# Fitting a nanobody to an acyl carrier protein

A surface that mixes charge with grease poses an awkward chemical problem. Charged groups give up water reluctantly and need well-placed partners, while hydrophobic side chains beside them need close-fitting cover. Our site, on an acyl carrier protein from an unclassified Pseudomonas, is such a mixture: acidic side chains, an arginine, leucines and aromatic rings spread over helices and loops.

The target: MNATPLAVIADYFLREPNELLPHLHLIDDLGADSLEILEITEALNERLGIDIPERQLAHIRTVGELCALAHSQIR

The starting binder, a 124-residue nanobody: QVQLVESGGGLVQAGGSLRLSCAASRRTSRINAMAWFRQAPGKEREFVAKISWLGGSTTYGDSVKGRFTISRDKGKNTVYLQMDSLKPEDTAVYYCAAELRVRLGPTIEELTYWGQGTQVTVSS

In silico complex, binder last:
Amino acid sequence: MNATPLAVIADYFLREPNELLPHLHLIDDLGADSLEILEITEALNERLGIDIPERQLAHIRTVGELCALAHSQIR
Amino acid sequence: QVQLVESGGGLVQAGGSLRLSCAASRRTSRINAMAWFRQAPGKEREFVAKISWLGGSTTYGDSVKGRFTISRDKGKNTVYLQMDSLKPEDTAVYYCAAELRVRLGPTIEELTYWGQGTQVTVSS
């Protein structure tokens, strides 16, 4: 419950948080496929205690955007 | 498992150019770097060039610096080696390599996967 969105995403990709700059594209830069994006989302939901709306994921392209979406669901 | 497929090798005259390609058979979000090595008959395998996947920083072996250029297309999981001003001494089998991060129990390790190699022959 004390993880940040960035830390969860970085752990999923087996990278350090400082390697995941906000402008990096999940697909074009990090090479994630649709299954991996769903797995990252489930990890965020579980680790942060949130429920990211699936419809809003369709608009997410970058690390920064995913972090912002995840952050918006906390509370 | 990732498989690496090299292409672009062949026979070329000294002073000429070739471009090698190496494609990963699957998209993988775990590629840390891709590299080229070469091995001539009777010699040890020699480092040629390496590119970090996210940052794009490059490193070259002394014998090819200034003549060879490594680049990548992240969308295609492909690395390229542009070889200019080729010399007979560049004759070798060129191998593509990919470094991936994997979780092995409690640790994260870097593993290297190798392609089958492609022959480059430079005639005088």
């Amino acid at each position: 419950m004390n993880a940040t969105p960035l830390a969860v995403i970085a752990d999923y990709f087996l990278r350090e948080p400082n390697e995941l700059l906000p402008h990096l594209h999940l697909i074009d830069d990090l090479g994630a496929d649709s299954l991996e994006i769903l797995e990252i989302t489930e990890a965020l939901n579980e680790r942060l205690g949130i429920d990211i709306p699936e419809r809003q994921l369709a608009h997410i392209r970058t690390v920064g955007e995913l972090c912002a979406l995840a952050h918006s669901q906390i509370r | 498992q990732v498989q690496l497929v090299e292409s672009g090798g062949g026979l070329v005259q000294a002073g000429g150019s070739l471009r090698l390609s190496c494609a990963a058979s699957r998209r993988t979000s775990r590629i840390n770097a891709m590299a080229w090595f070469r091995q001539a008959p009777g010699k040890e395998r020699e480092f040629v060039a390496k590119i970090s996947w996210l940052g794009g920083s490059t490193t070259y072996g002394d014998s090819v610096k200034g003549r060879f250029t490594i680049s990548r297309d992240k969308g295609k999981n492909t690395v390229y080696l542009q070889m200019d001003s080729l010399k007979p001494e560049d004759t070798a089998v060129y191998y593509c390599a990919a470094e991936l991060r994997v979780r092995l129990g409690p640790t994260i390790e870097e593993l290297t996967y190798w392609g089958q190699g492609t022959q480059v022959t430079v005639s005088s």

All structures and binding effects here are computed, not measured. Numbering runs sequentially along each chain, without an antibody scheme. Each round makes substitutions in the parent, the best binder so far, and is judged against it. Residues belong to the binder unless marked as the target's.

## Round 1: Ile31Thr

Q: In CDR1, the backbone of Ile31 hydrogen-bonds to target Arg15. What does Ile31Thr do?

A: Predicted binding is about the same, and the parent stays. Threonine keeps the bond, which makes sense for a contact supplied by the main chain.

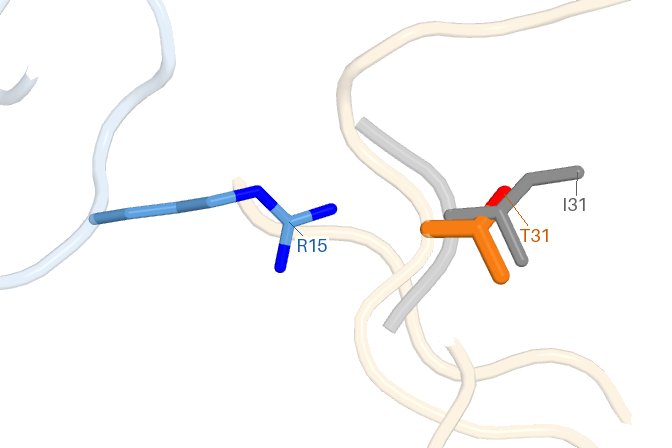
Ile31Thr beside target Arg15, with the old side chain gray, the new one orange and the target blue. In every panel, a dashed line is a polar contact in that particular model; only those that persist from model to model count as bonds in the text.

## Round 2: Arg101Ile

Q: Arg101 in CDR3 lies against target Leu14, hydrogen-bonds to its backbone and forms a salt bridge with target Glu19, though it sits near the like charge of target Arg15. How does Arg101Ile fare?

A: The variant is predicted to bind more weakly and is dropped. It has no reliable modelled pose, but isoleucine cannot supply arginine's polar contacts, which probably outweigh the nearby repulsion.

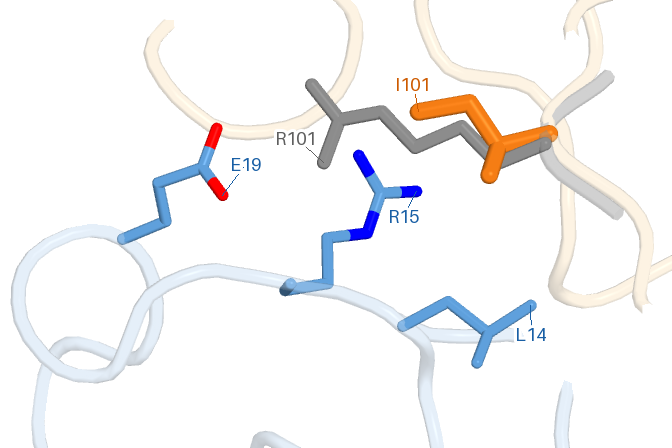
Arg101Ile with target Leu14, Arg15 and Glu19.

## Round 3: Ser29Asn and Leu54Tyr

Q: Ser29 touches target Phe13 and hydrogen-bonds to target Glu36 and, through its backbone, target Arg15. Leu54 in CDR2 rests on target Arg15 and Leu30. What follows from Ser29Asn with Leu54Tyr?

A: The pair is predicted to bind more weakly, so the parent stands. No dependable structure emerges. Both replacements are larger and may crowd the interface, but their effects cannot be separated.

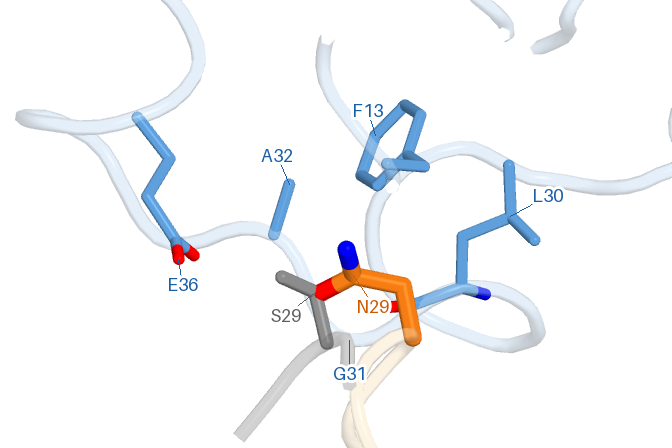
Ser29Asn with target Phe13, Leu30 and Glu36.

## Round 4: Arg30Ser and Asn32Asp

Q: Arg30 lies across target Tyr12, Phe13 and Leu14, hydrogen-bonding to that tyrosine's backbone and pairing with target Glu36. Asn32 only grazes target Arg15. What about Arg30Ser with Asn32Asp?

A: We discard this design, which is predicted to bind more weakly. Its pose is uncertain. Serine lacks arginine's reach and charge, a plausible cost, although the new aspartate could also contribute.

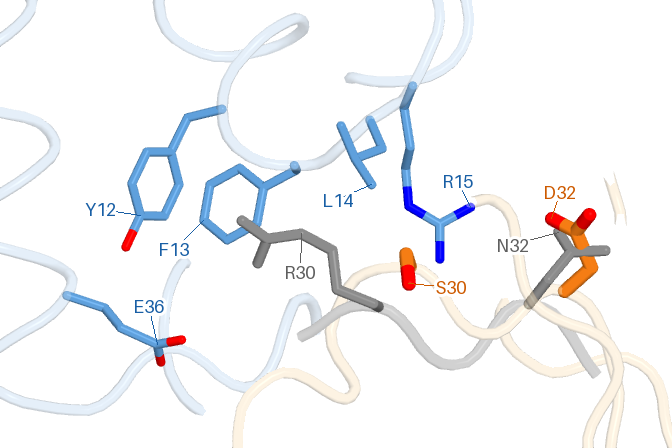
Arg30Ser and Asn32Asp with target Tyr12, Phe13, Leu14, Arg15 and Glu36.

## Round 5: Arg30Asn, Asn32Asp and Glu99Phe

Q: Arg30Asn replaces the same well-connected arginine, Asn32Asp returns beside target Arg15, and Glu99Phe changes a CDR3 residue with no lasting target contact. What is the result?

A: This trio is also predicted to bind more weakly and is left behind, without a trustworthy pose. Rounds 4 and 5 both lose Arg30 and gain Asp32, so neither isolates the cause.

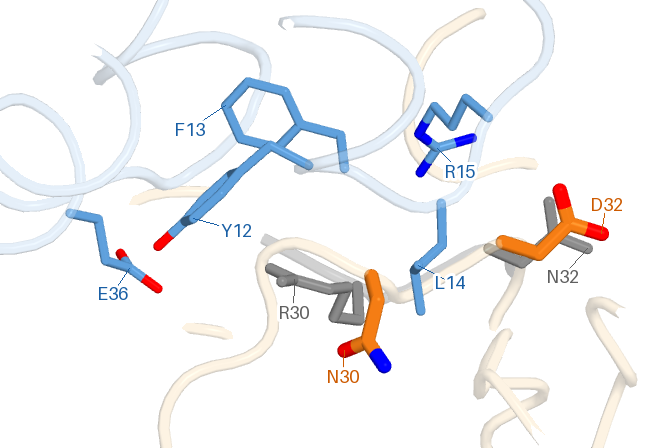
Arg30Asn and Asn32Asp with target Tyr12, Phe13, Arg15 and Glu36.

## Round 6: Ile108Val

Q: Ile108 in CDR3 leans on target Leu14. What happens when Ile108Val shortens it by one carbon?

A: Predicted binding is essentially unchanged, and we keep the parent. Valine still reaches the leucine, suggesting that either branched hydrophobic side chain will do.

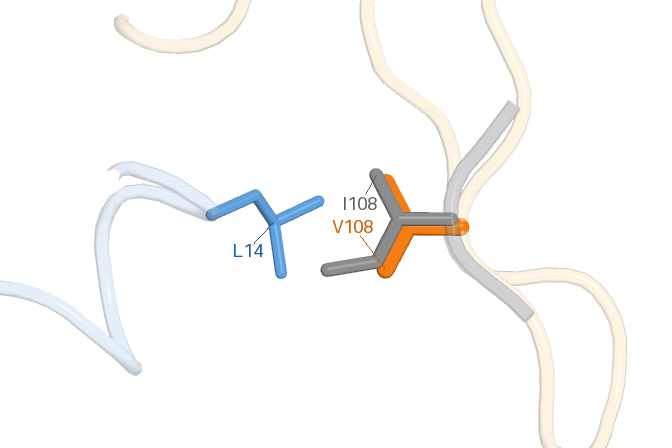
Ile108Val next to target Leu14.

## Round 7: Ile31Ala

Q: Ile31Ala cuts the side chain to a methyl group where the backbone bonds to target Arg15. How does binding respond?

A: The variant is predicted to bind more tightly and becomes the parent. The bond survives, and new hydrogen bonds appear elsewhere: from the Ser29 backbone and Trp53 to the backbone of target Leu30, and from framework Arg72 to that of target Asp28. Framework Lys74 stops packing against target Asp29. Shedding a branched side chain may let the loop settle differently and bring other residues into reach.

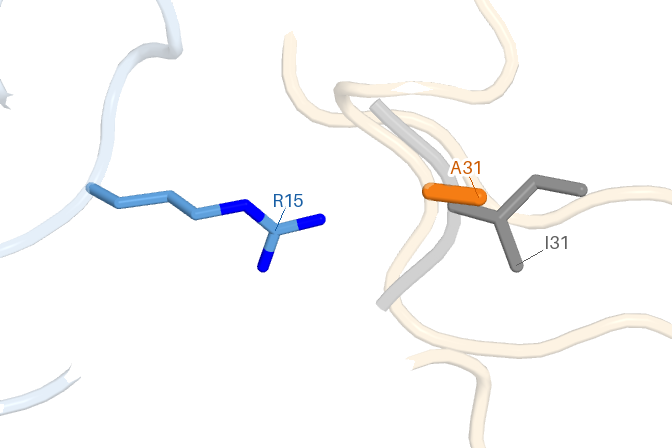
Ile31Ala beside target Arg15.

## Round 8: Arg27Thr and Ser52Glu

Q: In this parent, Arg27 of CDR1 only brushes target Tyr12, Glu36 and Glu39, while Ser52 of CDR2 has no consistent contact. What do Arg27Thr and Ser52Glu bring?

A: Together they give a design that is predicted to bind more tightly, and both carry forward. Thr27 sits against target Glu36, hydrogen-bonding to it and to the backbone of target Gly31. Glu52 makes no stable contact. Gly75 gains a main-chain bond with target Asp28, while Asn77 loses its bond to target Gly31. A short, well-placed hydroxyl may serve better than a loosely held charge, but credit cannot be assigned to either substitution alone.

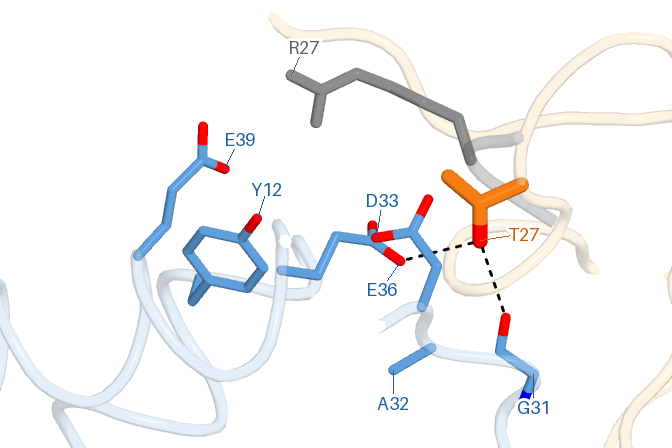
Arg27Thr with target Tyr12, Gly31, Glu36 and Glu39.

## Round 9: Asn32Asp, Leu54Pro and Gly55Gln

Q: Leu54 rests on target Arg15 and Leu30, while Asn32 and Gly55 have no regular partners. How do Asn32Asp, Leu54Pro and Gly55Gln work together?

A: The combination is predicted to bind more weakly and is set aside. Asp32 does form a salt bridge with target Arg15, Pro54 meets target Leu24, Asp29 and Leu30, and Gln55 skims target Leu21. However, Trp53 and Gly75 lose their hydrogen bonds to the target's backbone, and the new contacts apparently fail to compensate.

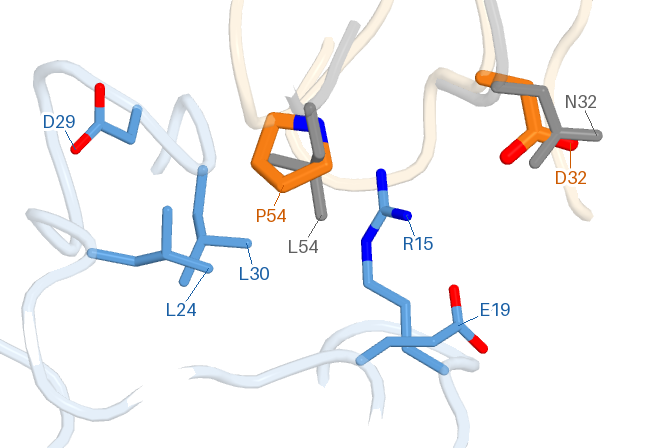
Leu54Pro and Asn32Asp with target Arg15, Leu24, Asp29 and Leu30.

## Round 10: Leu54Pro

Q: What does Leu54Pro do alone, replacing the leucine that covers target Arg15 and Leu30?

A: It is predicted to bind more weakly, leaving the parent in place. Pro54 shifts to target Leu24 and Asp29, Trp53 packs against target Leu30, and Arg101 bonds to the backbone of target Phe13. Meanwhile, hydrogen bonds vanish from Thr27 to target Gly31, Ser29 to target Arg15, and Trp53 to target Leu30. In this setting, the rigid ring seems to disturb CDR1 as well as its own loop.

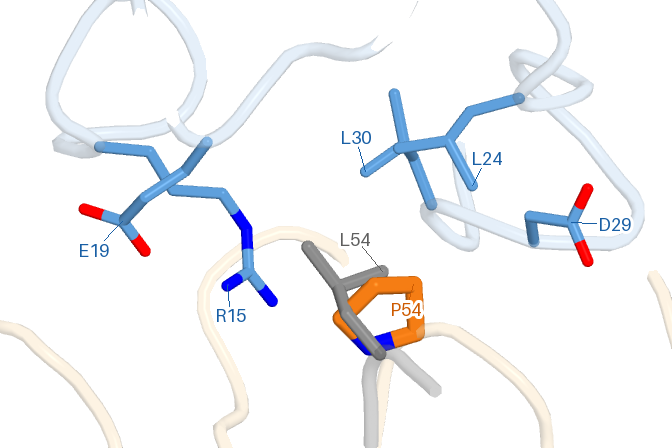
Leu54Pro with target Arg15, Leu24, Asp29 and Leu30.

## Round 11: Thr28Ala and Arg30Val

Q: Thr28 hardly meets target Leu30, whereas Arg30 bonds to the backbone of target Tyr12 and covers target Phe13 and Leu14. What comes of Thr28Ala with Arg30Val?

A: The design is predicted to bind much more weakly and is rejected. No convincing pose forms. Losing Arg30 is the likelier cause, since valine has neither its length nor its hydrogen-bond donors, though Ala28 may share the blame.

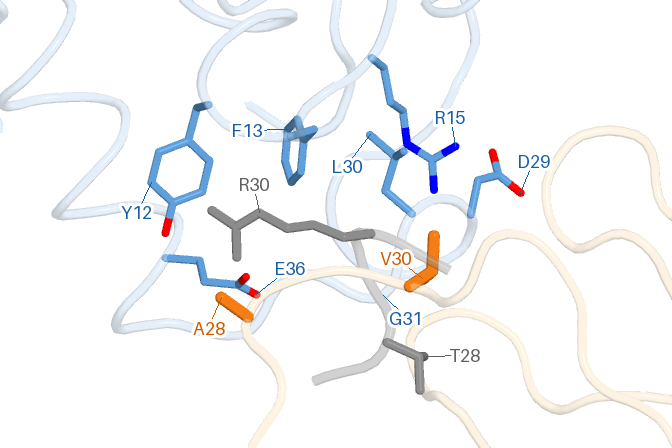
Arg30Val and Thr28Ala, laid onto the parent's pose, with target Tyr12, Phe13 and Leu30.

## Round 12: Leu54Asn and Ile108Val

Q: Leu54 contacts target Arg15 and Leu30, and Ile108 contacts target Leu14. What is the effect of Leu54Asn plus Ile108Val?

A: The parent stays, because this variant is predicted to bind far more weakly. Its placement is unresolved. Val108 was neutral in an earlier parent, so suspicion falls on Asn54, a polar amide facing a greasy patch.

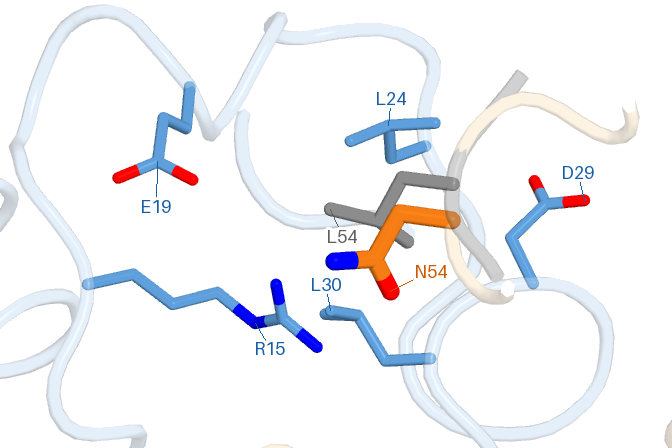
Leu54Asn, superimposed on the parent's pose, with target Arg15, Leu24 and Leu30.

## Round 13: Ala31Leu, Arg101Asn and Ile108Arg

Q: Ala31 bonds through its backbone to target Arg15. Arg101 engages target Leu14, Arg15 and Glu19, and Ile108 also touches that leucine. Where do Ala31Leu, Arg101Asn and Ile108Arg lead?

A: The result is predicted to bind much more weakly and goes no further. Leu31 retains the backbone bond. Arg108 keeps touching target Leu14, bonds to the backbone of target Arg15 and forms salt bridges with target Asp11 and Glu16. But Asn101 merely packs against the leucine, and Thr27 loses its hold on target Gly31 and Glu36. The new ion pairs probably cannot repay those losses.

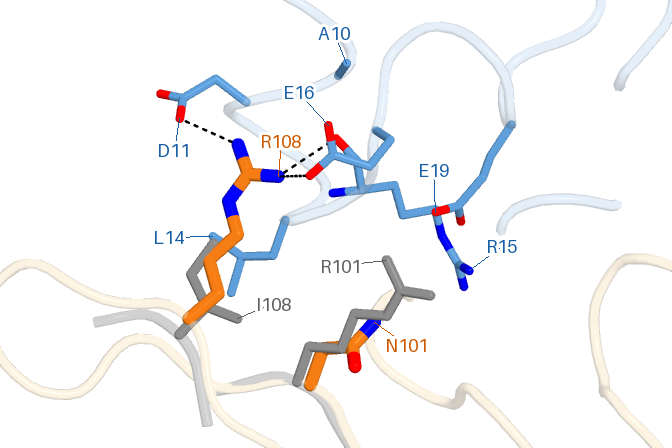
Arg101Asn and Ile108Arg with target Asp11, Leu14, Arg15, Glu16 and Glu19.

## Round 14: Thr27Pro, Leu54Phe and Arg103Phe

Q: Thr27 bonds to target Gly31 and Glu36, and Leu54 lies on target Arg15 and Leu30. Arg103 in CDR3 pairs with target Asp11 and touches target Leu14. What about Thr27Pro, Leu54Phe and Arg103Phe?

A: This set is predicted to bind far more weakly and is not kept. The complex cannot be modelled reliably. Removing a hydroxyl, removing a charge and adding bulk could each contribute.

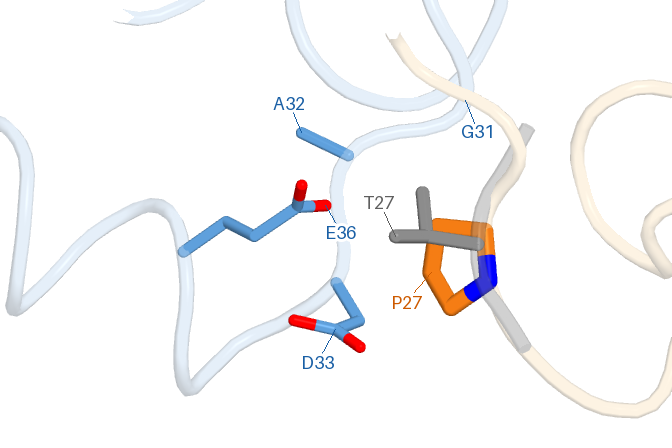
Thr27Pro, placed on the parent's pose, with target Gly31, Asp33 and Glu36.

## Round 15: Gly55Gln

Q: Gly55 makes no sustained contact with the target. What does Gly55Gln do by itself?

A: The variant is predicted to bind much more weakly, and the parent holds. Gln55 finds no steady partner either, while Trp53 loses its bond to the backbone of target Leu30. A change in loop shape is possible, but the contacts do not explain so large an effect.

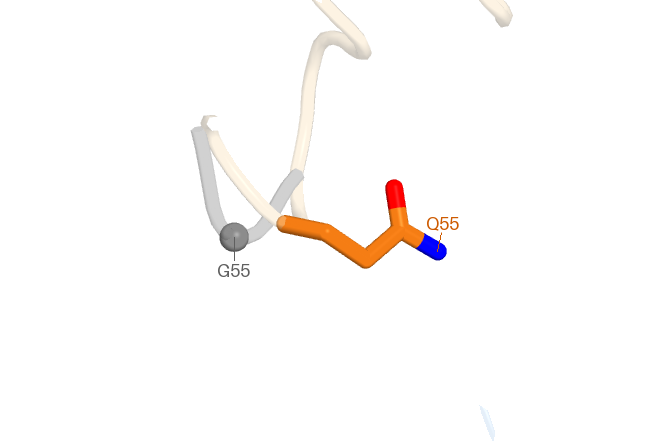
Gly55Gln, with no target residue close enough to be drawn.

## Round 16: Ala31Asn and Ile108Ser

Q: The Ala31 backbone holds target Arg15, and Ile108 lies against target Leu14. How do Ala31Asn and Ile108Ser fare?

A: With both in place, the nanobody is predicted to bind far more weakly, so neither is adopted. There is no credible pose. Serine would give the leucine less hydrophobic cover, and asparagine may undo the fit that alanine allows.

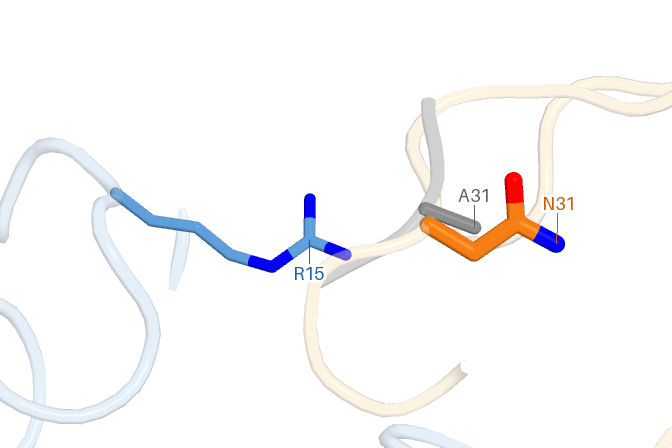
Ala31Asn beside target Arg15.

## Round 17: Thr27Arg and Ala31Ile

Q: Thr27 bonds to target Gly31 and Glu36, and Ala31 to target Arg15. What happens when Thr27Arg and Ala31Ile restore the starting residues?

A: The double reversal is predicted to bind much more weakly and is discarded. Its pose is undetermined. Glu52 is still present, so it appears insufficient without the smaller CDR1 side chains.

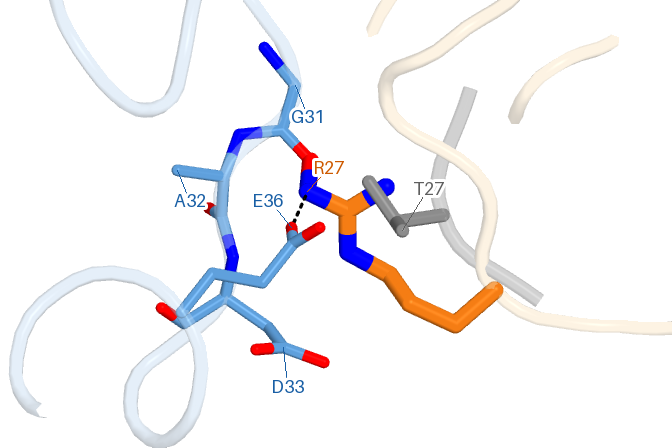
Thr27Arg with target Gly31, Asp33 and Glu36.

## Round 18: Thr27Leu and Val102Trp

Q: Thr27 bonds to target Gly31 and Glu36, while Val102 in CDR3 just grazes target Leu14. What do Thr27Leu and Val102Trp change?

A: We pass over this pair, which is predicted to bind far more weakly. No firm pose is found. Leucine cannot hydrogen-bond to the glutamate through its side chain, and tryptophan may be too bulky; either could be responsible.

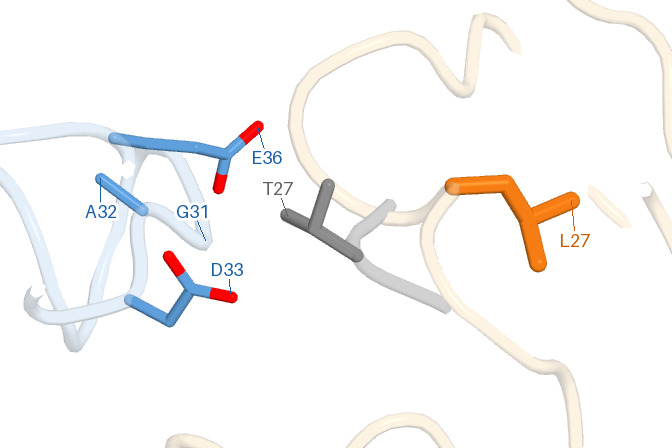
Thr27Leu with target Gly31, Asp33 and Glu36.

## Round 19: Leu54Pro, Gly55Leu and Leu111Pro

Q: Leu54 rests on target Arg15 and Leu30. Neither Gly55 nor Leu111 in CDR3 keeps contact with the target. What results from Leu54Pro, Gly55Leu and Leu111Pro?

A: The design is predicted to bind more tightly, and all three are kept. Pro54 nestles against target Leu24 and Leu30, Leu55 brushes target Leu24, and Pro111 stays clear. Ser29 gains contact with target Gly31, although Thr27, Trp53 and Gly75 lose bonds to the target's backbone. Since Pro54 alone was unfavorable, the gain depends on one or both companions. Better hydrophobic fit or stiffer loops might account for it, but the contacts leave the cause open.

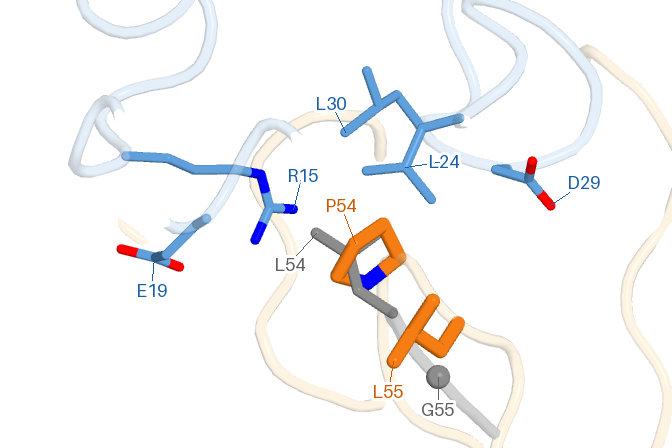
Leu54Pro and Gly55Leu with target Arg15, Leu24 and Leu30.

## What this target wants

The round 19 design is the best overall, with a confidently modelled interface, and is predicted to bind far more tightly than the start. It carries Arg27Thr, Ile31Ala, Ser52Glu, Leu54Pro, Gly55Leu and Leu111Pro.

Its sequence: QVQLVESGGGLVQAGGSLRLSCAASRTTSRANAMAWFRQAPGKEREFVAKIEWPLGSTTYGDSVKGRFTISRDKGKNTVYLQMDSLKPEDTAVYYCAAELRVRLGPTIEEPTYWGQGTQVTVSS

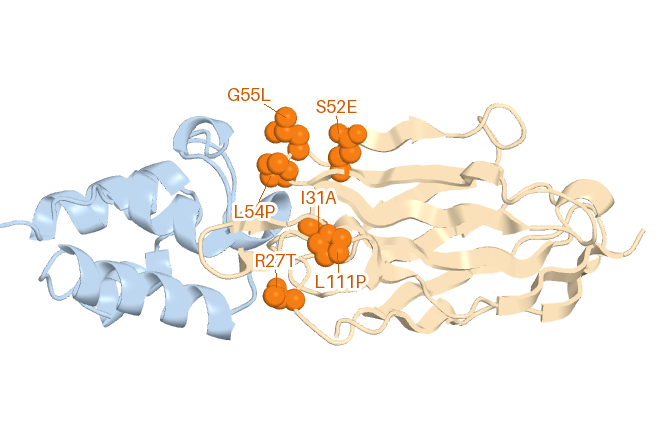
The final complex, with the target pale blue, the binder pale orange and side chains that differ from the start as orange spheres.

The predictions favor a CDR1 with short hydroxyl side chains, Thr27 and Ser29, facing target Glu36, and a small Ala31 whose backbone meets target Arg15. Between them, Arg30 supplies a long side chain across target Tyr12, Phe13 and Leu14.

In CDR3, they favor arginines that both cover target Leu14 and reach an acid: Arg101 to target Glu19, and Arg103 to target Asp11. Isoleucine or valine at 108 completes that cover. In CDR2, Trp53 and a nonpolar residue at 54 meet target Leu30, with proline favored only alongside Leu55 and Pro111. Framework Arg72 bonds to the backbone of target Asp28 and Asp29, and Lys74 pairs with the former.

The predictions discourage replacing Arg101 or putting glutamine at 55. Less directly, because other substitutions came along, they argue against losing Arg30 or Thr27, enlarging Ala31, and placing polar or aromatic residues at 54. They also caution against chasing salt bridges that come at the cost of existing hydrogen bonds.